# Designing a minibinder against Blumeria CSEP0128

The target is CSEP0128, a putative effector protein from Blumeria: MKLFTASGVATLFSILAPVTAISVPNIGRGITVPNPDRNFSFLCENGRSYAKDYLIGKVQEGRTIMRHPNAHIDYPVQLNYLNYHIVGPLWYYPVNLPAPADFVVFNTNSQIAGVATYVDLPYGEIPFRACSLN

The starting binder has 87 residues: MEKVDVIYLPGDDGKFKLHIIHNGKRIAERNAKKYFKELSPSAKSELKEELRKILNSAFSEELRKRRIEAFAKLFGISVEELEKFLQ

Here is the predicted structure of the unmutated complex.
Amino acid sequence: MKLFTASGVATLFSILAPVTAISVPNIGRGITVPNPDRNFSFLCENGRSYAKDYLIGKVQEGRTIMRHPNAHIDYPVQLNYLNYHIVGPLWYYPVNLPAPADFVVFNTNSQIAGVATYVDLPYGEIPFRACSLN
Amino acid sequence: MEKVDVIYLPGDDGKFKLHIIHNGKRIAERNAKKYFKELSPSAKSELKEELRKILNSAFSEELRKRRIEAFAKLFGISVEELEKFLQ
Repeated sequence: MKLFTASGVATLFSILAPVTAISVPNIGRGITVPNPDRNFSFLCENGRSYAKDYLIGKVQEGRTIMRHPNAHIDYPVQLNYLNYHIVGPLWYYPVNLPAPADFVVFNTNSQIAGVATYVDLPYGEIPFRACSLN
Repeated sequence: MEKVDVIYLPGDDGKFKLHIIHNGKRIAERNAKKYFKELSPSAKSELKEELRKILNSAFSEELRKRRIEAFAKLFGISVEELEKFLQ
């Protein structure tokens, strides 16, 4: 049921940034992360938007599973592929499934690094795209 | 030096997606068995370490076992063979 709250906060937003939501080659810097003391949101493709408070709630869901594992729930998963500008290790937990699959990324201190969309393109090389920080 | 990244996405009902990215290029699932058999020593070491990270971060033995089974299935080997590779 809580998955539908994202649709309630989702904003259809036609911005230039959708074409810039790309997987970044590792060129010696990480993906910029939000300041935890500021308000923020993430904009994914097709106008999907995730507000800070919603993402905090999803991180807390993941942290609860990490403290009280459930054999039927294999999330959060450690993220070793994308390089965020934040101390790790990093974890991803779904904020929308099954399609499109969007994940909140956070560190062991529950600090939010970002949102990433899983993209399984035919012949595609990079299966994750970072969503845009607002 | 070889660079190997592993992405594991669990799904519902024991389904999963597993991606091996070798030097920035995705290894197609149909080629995973051949890829595993033909690993250079450097790629073998990198793959081993990436798989260990995913296994050691499982929050229960049941989840760890599920991940082992997923890796073995992808590479077309037994769980016992995979465990030996990871040692």

The site consists mostly of two target loop regions, around Pro69 to Tyr81 and Asp120 to Pro127, together with strand residues such as Trp91, Tyr92 and Tyr118. The binder lays its first strand across this surface. Its second strand and the following loop reach toward target Tyr118 and Asp120, while its second and third helices and the loop between them meet the region around target Asp74.

All structures and outcomes here are computed rather than measured, with each substitution judged by how a structure prediction model rates the interface. Substitutions are always in the binder, and each design is compared with its parent, the best design up to that point.

## Helix 3 and the target's Asp74 loop

What does Leu63Val, in helix 3, do to the starting binder?

Result: The design is more likely to bind, by the model, and becomes the parent. Leucine rests against target Ala71 and Asp74, whereas valine keeps only the Asp74 contact. Binder Arg67 now packs against Asp74 too and hydrogen bonds to the backbone of target Pro76, so the shorter side chain may give the arginine room to settle.

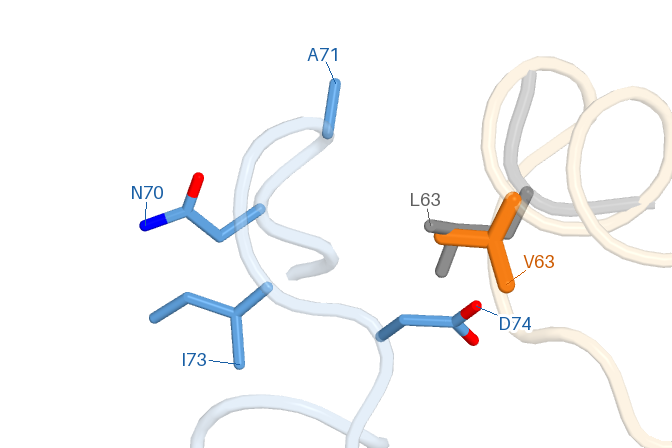
Leu63Val, with the old side chain in gray, the new one in orange, and target Asn70, Ala71, Ile73 and Asp74 in blue. In every panel, a dashed line is a polar contact in that particular model; a bond that most other predictions lack is treated as absent in the text.

How does Tyr8Leu + Arg66Thr, in strand 1 and helix 3, fare?

Result: Binding becomes far less likely, by the model. In the parent, Tyr8 hydrogen bonds to target Asp74 and Arg66 to the backbone of target Ala71. The variant cannot be placed reliably. Leucine has no hydroxyl and threonine lacks arginine's reach, so either substitution could be responsible.

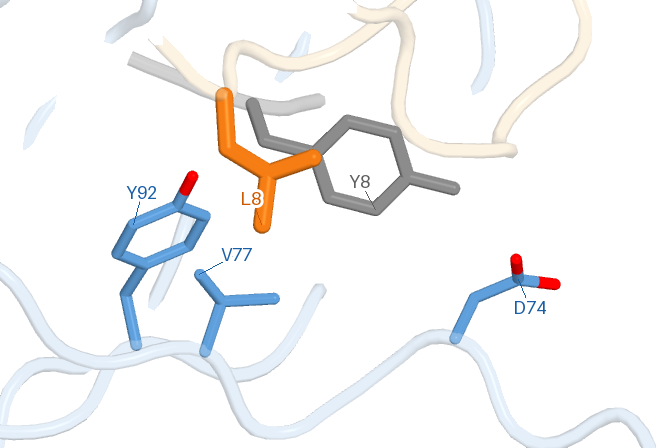
Tyr8Leu beside target Asp74, Val77 and Tyr92.

What about Lys25Tyr + Glu29Leu, in helix 1 and the loop before it?

Result: The model makes this design much less likely to bind. Position 25 only grazes target Gly124 before and after, and position 29 has no lasting contact. Elsewhere, binder Asp5 trades target Tyr81 for Ile126, and binder Arg67 loses its bond to target Pro76. These small changes do not explain so large a drop.

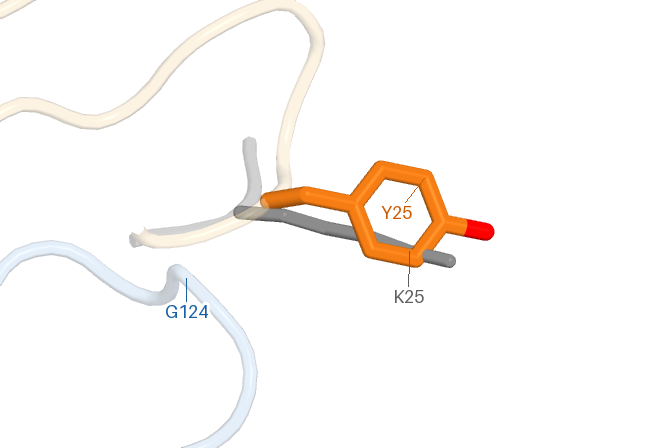
Lys25Tyr near target Gly124, with the parent laid onto the new pose.

What follows from Asp5Gln + Arg67Lys, in strand 1 and helix 3?

Result: This pair is far less likely to bind, by the model, and its placement is uncertain. The parent's Asp5 touches target Tyr81, while its Arg67 forms a salt bridge with target Asp74 and bonds to the Pro76 backbone. Lysine keeps the charge but may not serve both partners as arginine's branched tip does. A contribution from Gln5 cannot be excluded.

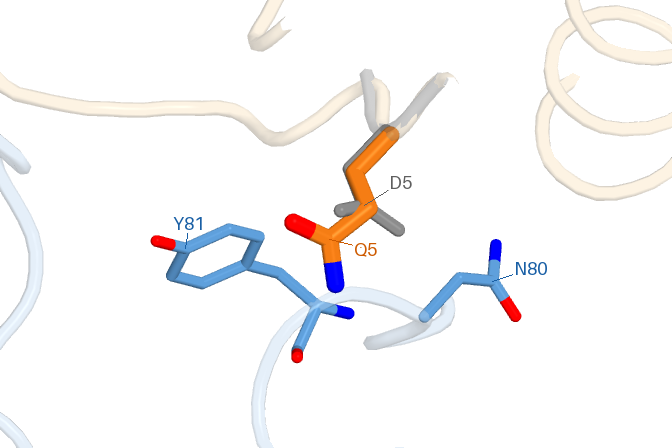
Asp5Gln on the parent's pose, near target Asn80 and Tyr81.

How does the model treat Arg30Met + Val63Asp, in helices 1 and 3?

Result: It rates binding as much less likely and finds no dependable arrangement. Binder Arg30 has no steady partner on the target, but Val63 lies against target Asp74. Repulsion between two aspartates is a plausible cause, though the substitutions are not tested separately.

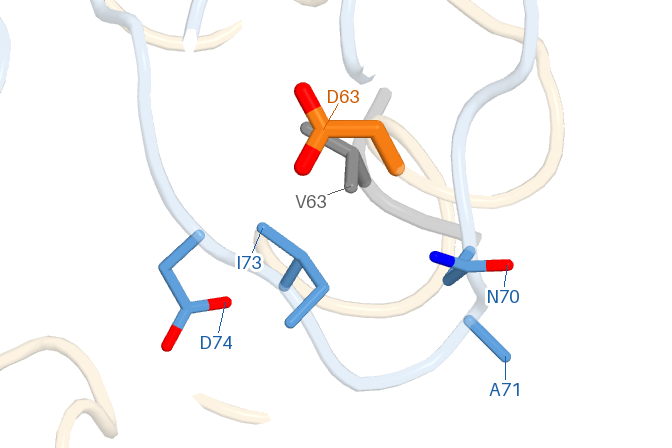
Val63Asp among target Asn70, Ala71, Ile73 and Asp74.

## Helix 2, the loops and strand 1

What is the effect of Ile54Leu + Leu74Tyr, in helices 2 and 3?

Result: By the model, the design is more likely to bind, and both substitutions are carried forward. Ile54 skims target Asn80, and leucine extends that light touch to Val77 and Gln78. Binder position 74 makes no steady contact in either form. Binder Ile7 and Leu9 gain packing with target Phe128 and Tyr92, respectively, although Arg67 loses its backbone bond. The benefit may be indirect and cannot be assigned to either substitution.

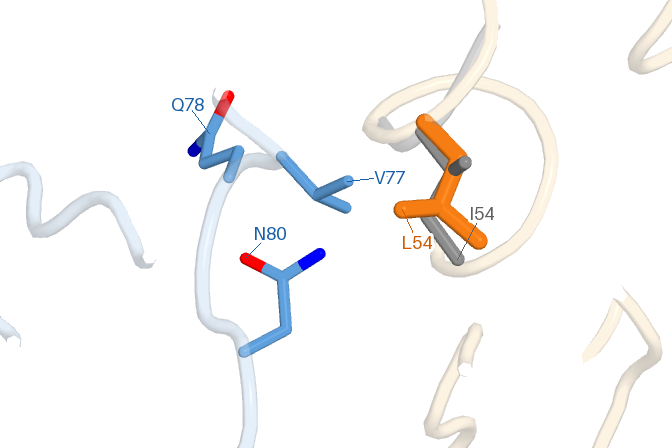
Ile54Leu near target Val77, Gln78 and Asn80, with the parent laid onto the new pose.

What happens with Arg26Phe alone, in the loop after strand 2?

Result: The modelled likelihood of binding falls sharply. Arginine hydrogen bonds to the backbone of target Leu121, Pro122 and Glu125. Phenylalanine's ring cannot donate such bonds and finds no steady contact. The binder shifts, and its Ser57 lets go of target Gln78, suggesting that Arg26 helps position the whole binder.

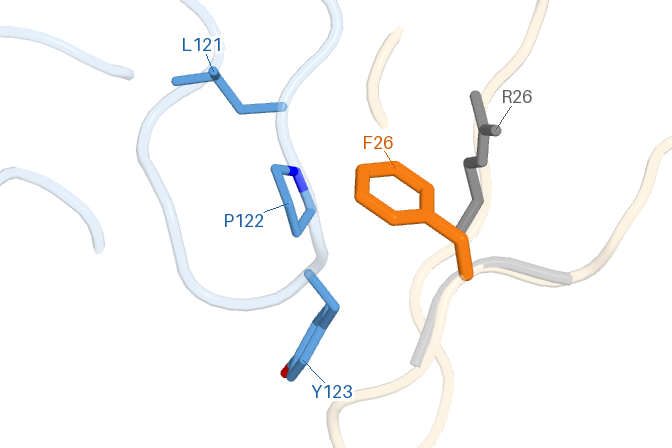
Arg26Phe near target Leu121, Pro122 and Tyr123, with the parent laid onto the new pose.

How does Tyr8Arg, in strand 1, compare with the parent?

Result: It is far less likely to bind, by the model, with no trustworthy pose. Tyrosine hydrogen bonds to target Asp74 and lies against Val77, while its backbone bonds to target Tyr92. Arginine could in principle pair with the aspartate, so the ring's shape and hydroxyl placement seem to matter more here than opposite charge.

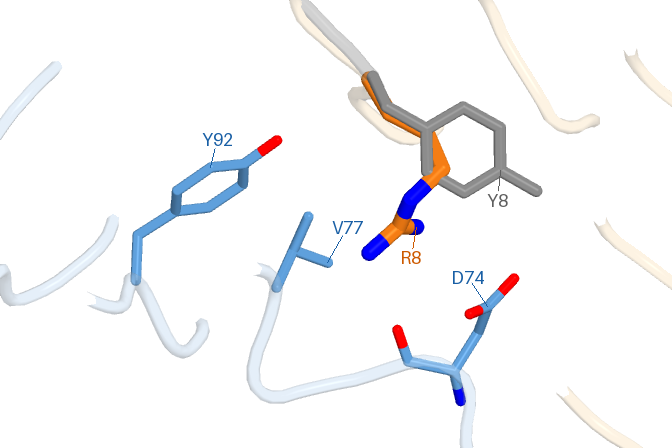
Tyr8Arg on the parent's pose, with target Asp74, Val77 and Tyr92.

What comes of Lys53Leu + Phe59Tyr, in helix 2 and the following loop?

Result: The model finds it about as likely to bind as the parent, which stays. Position 53 moves from target Asn80 to Gln78. Tyr59 keeps phenylalanine's contacts with target Met66, Pro69 and Pro76, exchanging Trp91 for Ile65 and Tyr75. This largely nonpolar patch appears to accept either ring.

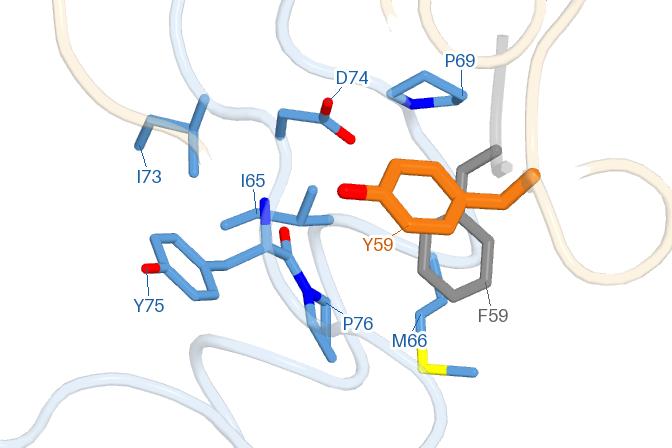
Phe59Tyr among target residues including Ile65, Met66, Pro69, Tyr75 and Pro76.

Where does Asp5Lys + Ile77Val, in strand 1 and the loop after helix 3, lead?

Result: Binding is more likely, by the model, and this design becomes the parent. Lys5 keeps the contact with target Tyr81 and also reaches Ile126, while binder Val6 gains a backbone hydrogen bond to Tyr81. Binder position 77 has no steady contact before or after. Lysine's longer chain may supply useful packing, but its effect is not isolated.

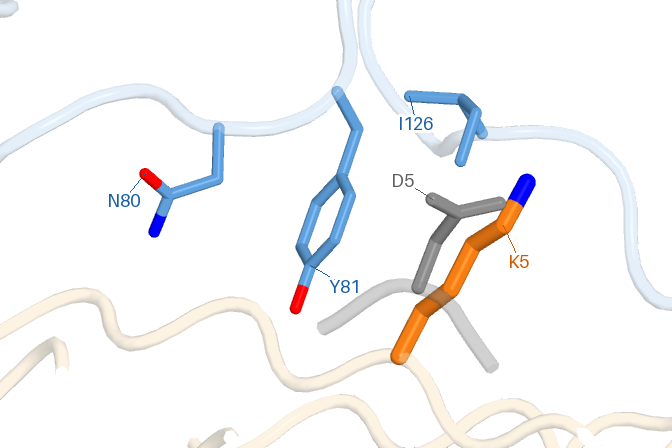
Asp5Lys beside target Asn80, Tyr81 and Ile126.

## The contacts along target Ala71 to Tyr81

What does Arg66Leu + Arg67His do in helix 3?

Result: It leaves the design much less likely to bind, by the model, and without a clear placement. The parent's arginines bond to the backbone of target Ala71, Asp74 and Pro76, and Arg67 also pairs with Asp74's charge. Leucine is nonpolar and histidine is shorter and mostly neutral, so they probably cannot sustain this network.

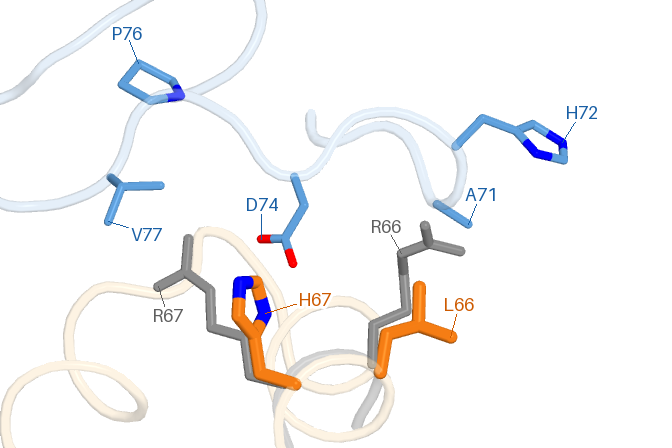
Arg66Leu + Arg67His on the parent's pose, near target Ala71, Asp74 and Pro76.

How does Lys5Phe + Pro10His, both in strand 1, turn out?

Result: The model considers binding far less likely. Phe5 retains target Tyr81 but loses Ile126. His10 keeps proline's contacts with target Asp74 and Tyr75, including the backbone bond, but loses Val77. Reduced packing at either end of the strand could account for the drop.

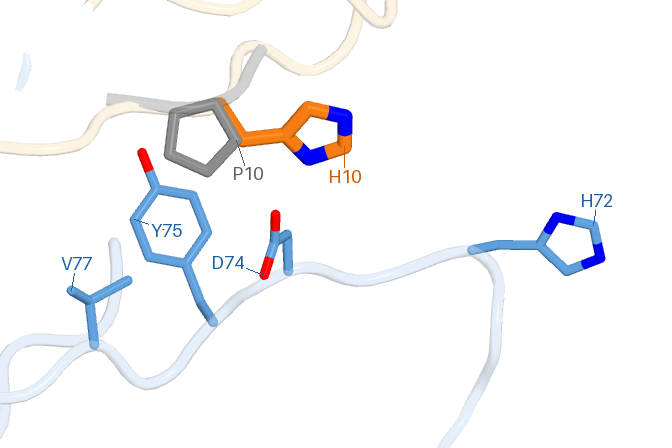
Pro10His with target His72, Asp74, Tyr75 and Val77.

And Pro10Met + Ser57Val, in strand 1 and helix 2?

Result: This design is also much less likely to bind, by the model. Methionine, like histidine, loses target Val77, hinting that proline's compact ring fits especially well. Val57 still touches target Gln78 and Trp91 but lacks the hydroxyl for serine's hydrogen bond to Gln78. Either loss may matter.

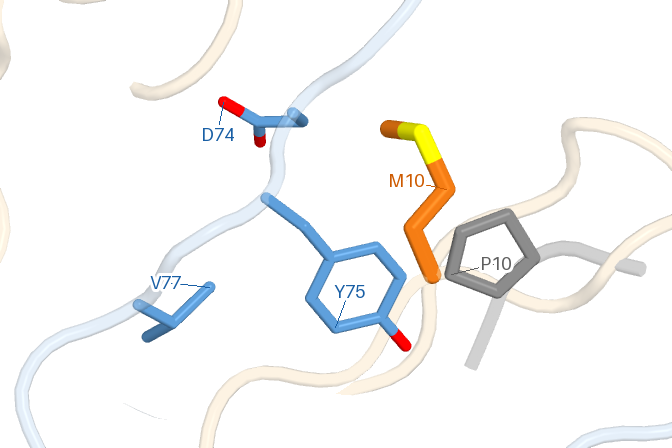
Pro10Met beside target Asp74, Tyr75 and Val77.

What changes with Lys5Asn + Phe59Pro, in strand 1 and the loop after helix 2?

Result: The predicted chance of binding drops steeply. Asn5 no longer reaches target Ile126. Pro59 merely brushes the patch that phenylalanine covers, giving up target Met66 and Trp91. Binder Val6 and Tyr8 also lose their hydrogen bonds to target Tyr81 and Asp74, so the disturbance seems to extend along strand 1.

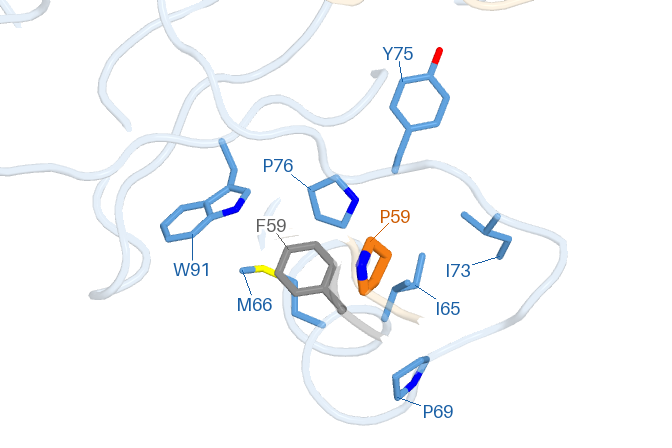
Phe59Pro among target residues including Met66, Pro69, Pro76 and Trp91.

## The patches around target Pro127 and Trp91

How does Ile7Tyr + Arg26His, in strand 1 and the loop after strand 2, perform?

Result: By the model, it is far less likely to bind, and no reliable complex emerges. The parent's Ile7 nestles among target Tyr81, Pro127 and Phe128, and its Arg26 now forms a salt bridge with target Asp120. Tyrosine may crowd the first spot, and histidine may lack the reach and charge for the second.

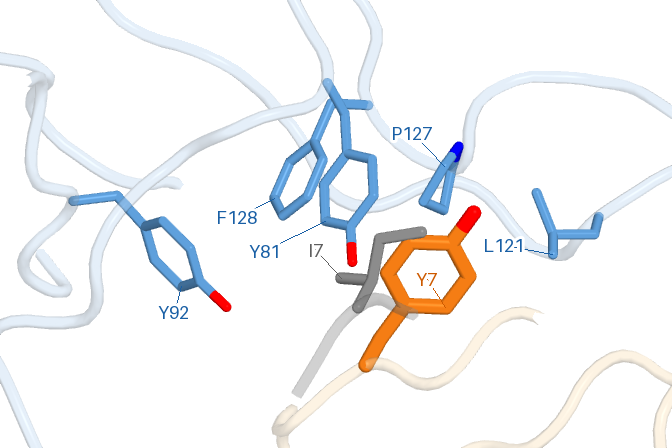
Ile7Tyr among target Tyr81, Tyr92, Leu121, Pro127 and Phe128.

What is the outcome of Lys5Leu + Arg67Ala, in strand 1 and helix 3?

Result: Binding is much less likely, by the model, which cannot settle on a pose. Leucine replaces the lysine lying against target Tyr81 and Ile126. Alanine removes the group that holds target Asp74 and Pro76, chemically the more drastic change, though the pair does not reveal which matters more.

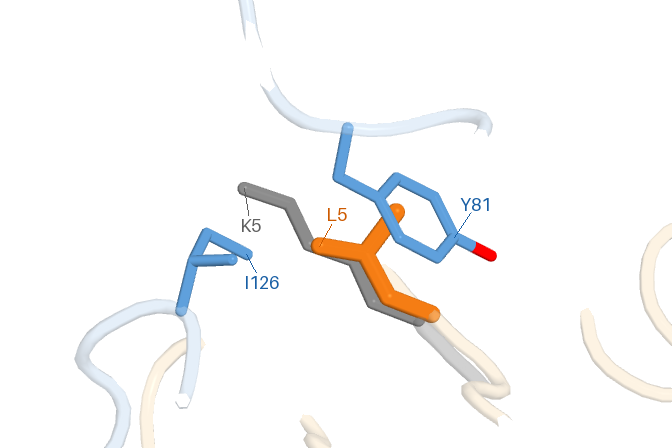
Lys5Leu on the parent's pose, near target Tyr81 and Ile126.

What about Phe59Glu + Val63Glu, in helix 3 and the loop before it?

Result: The model judges the design far less likely to bind and leaves its position unresolved. One glutamate replaces the ring against target Met66, Pro69, Pro76 and Trp91. The other replaces a valine close to target Asp74. Burying a charge and bringing like charges together are both plausible costs.

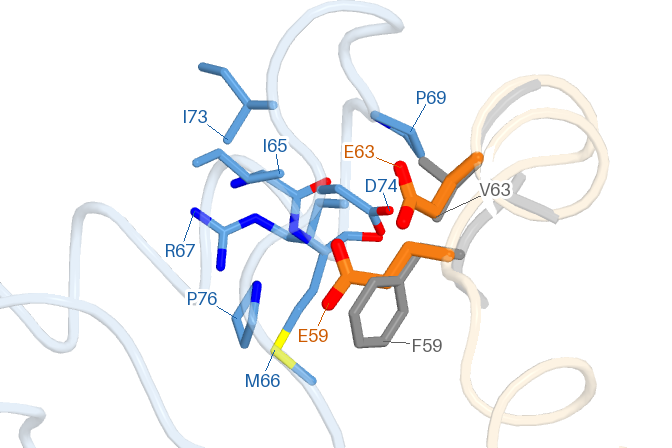
Phe59Glu + Val63Glu on the parent's pose, near target Met66, Pro69, Asp74 and Pro76.

How does Lys5Asn + Val63Thr, in strand 1 and helix 3, compare?

Result: It is much less likely to bind, by the model. Asn5 loses target Ile126, and of valine's light contacts with target Asn70, Ile73 and Asp74, Thr63 keeps only the last. Binder Pro10 loses its packing with target Asp74 and Val77 and its backbone bond to Tyr75. Strand 1 appears less well seated, despite new contacts from binder Phe16 and Lys53.

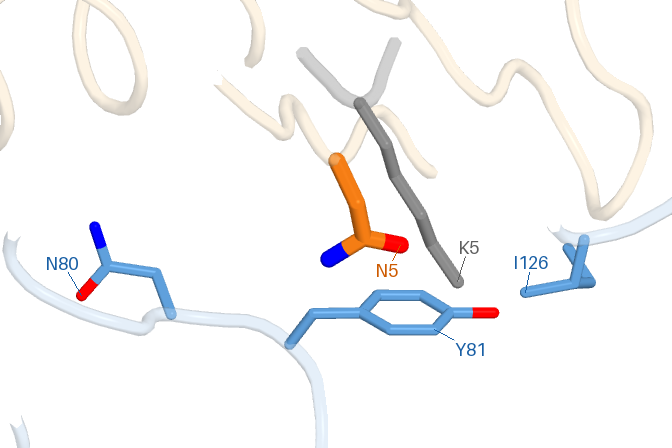
Lys5Asn beside target Asn80, Tyr81 and Ile126.

What does Tyr8Asp + Phe59Leu, in strand 1 and the loop after helix 2, produce?

Result: The design is far less likely to bind, by the model, and its arrangement is uncertain. Aspartate puts a negative charge where tyrosine bonds to target Asp74. Leucine remains nonpolar but may cover the patch around target Trp91 less fully than a ring. Their separate effects are unknown.

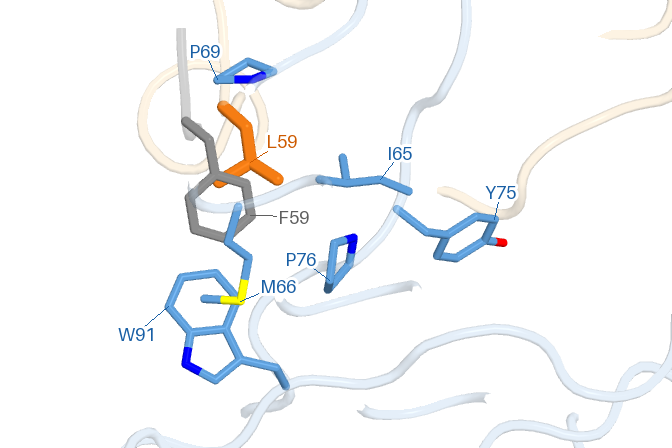
Phe59Leu among target Ile65, Met66, Pro69, Tyr75, Pro76 and Trp91.

## The whole interface

The best design carries Asp5Lys + Ile54Leu + Leu63Val + Leu74Tyr + Ile77Val. By the model, it is far more likely to bind than the starting binder, and its interface is predicted with confidence.

Its sequence is: MEKVKVIYLPGDDGKFKLHIIHNGKRIAERNAKKYFKELSPSAKSELKEELRKLLNSAFSEEVRKRRIEAFAKYFGVSVEELEKFLQ

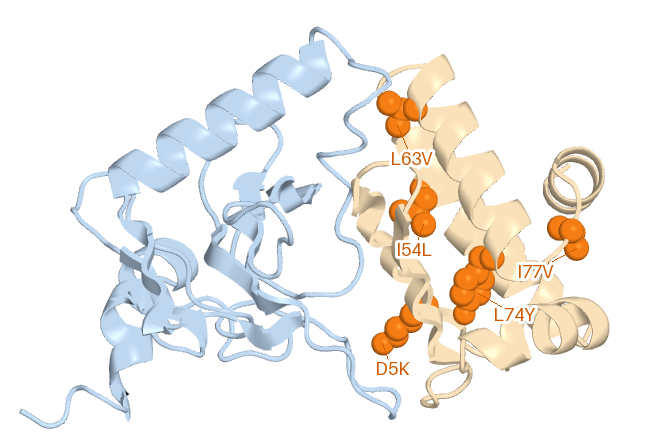
The final complex, with the target in pale blue, the binder in pale orange, and side chains that differ from the start as orange spheres.

What does this target want from a binder? The predictions favor a first strand that makes backbone hydrogen bonds to target Tyr75, Tyr81 and Tyr92, with nonpolar Ile7 and Leu9 against the target's aromatic residues. Single substitutions give the clearest support to binder Tyr8, which offers target Asp74 a ring and a hydroxyl, to Arg26, which engages the target's Asp120 loop, and to a small nonpolar valine at position 63.

With less certainty, because the substitutions come in pairs, the predictions favor lysine at binder position 5, proline at 10, serine at 57 and an aromatic ring at 59. They also favor arginines at 66 and 67 to bond with the target's Asp74 loop.

They disfavor acidic side chains near target Asp74, charge in the patch by target Trp91, and replacement of the interface arginines. The predicted gains come from adjusting the margins while keeping these central residues in place.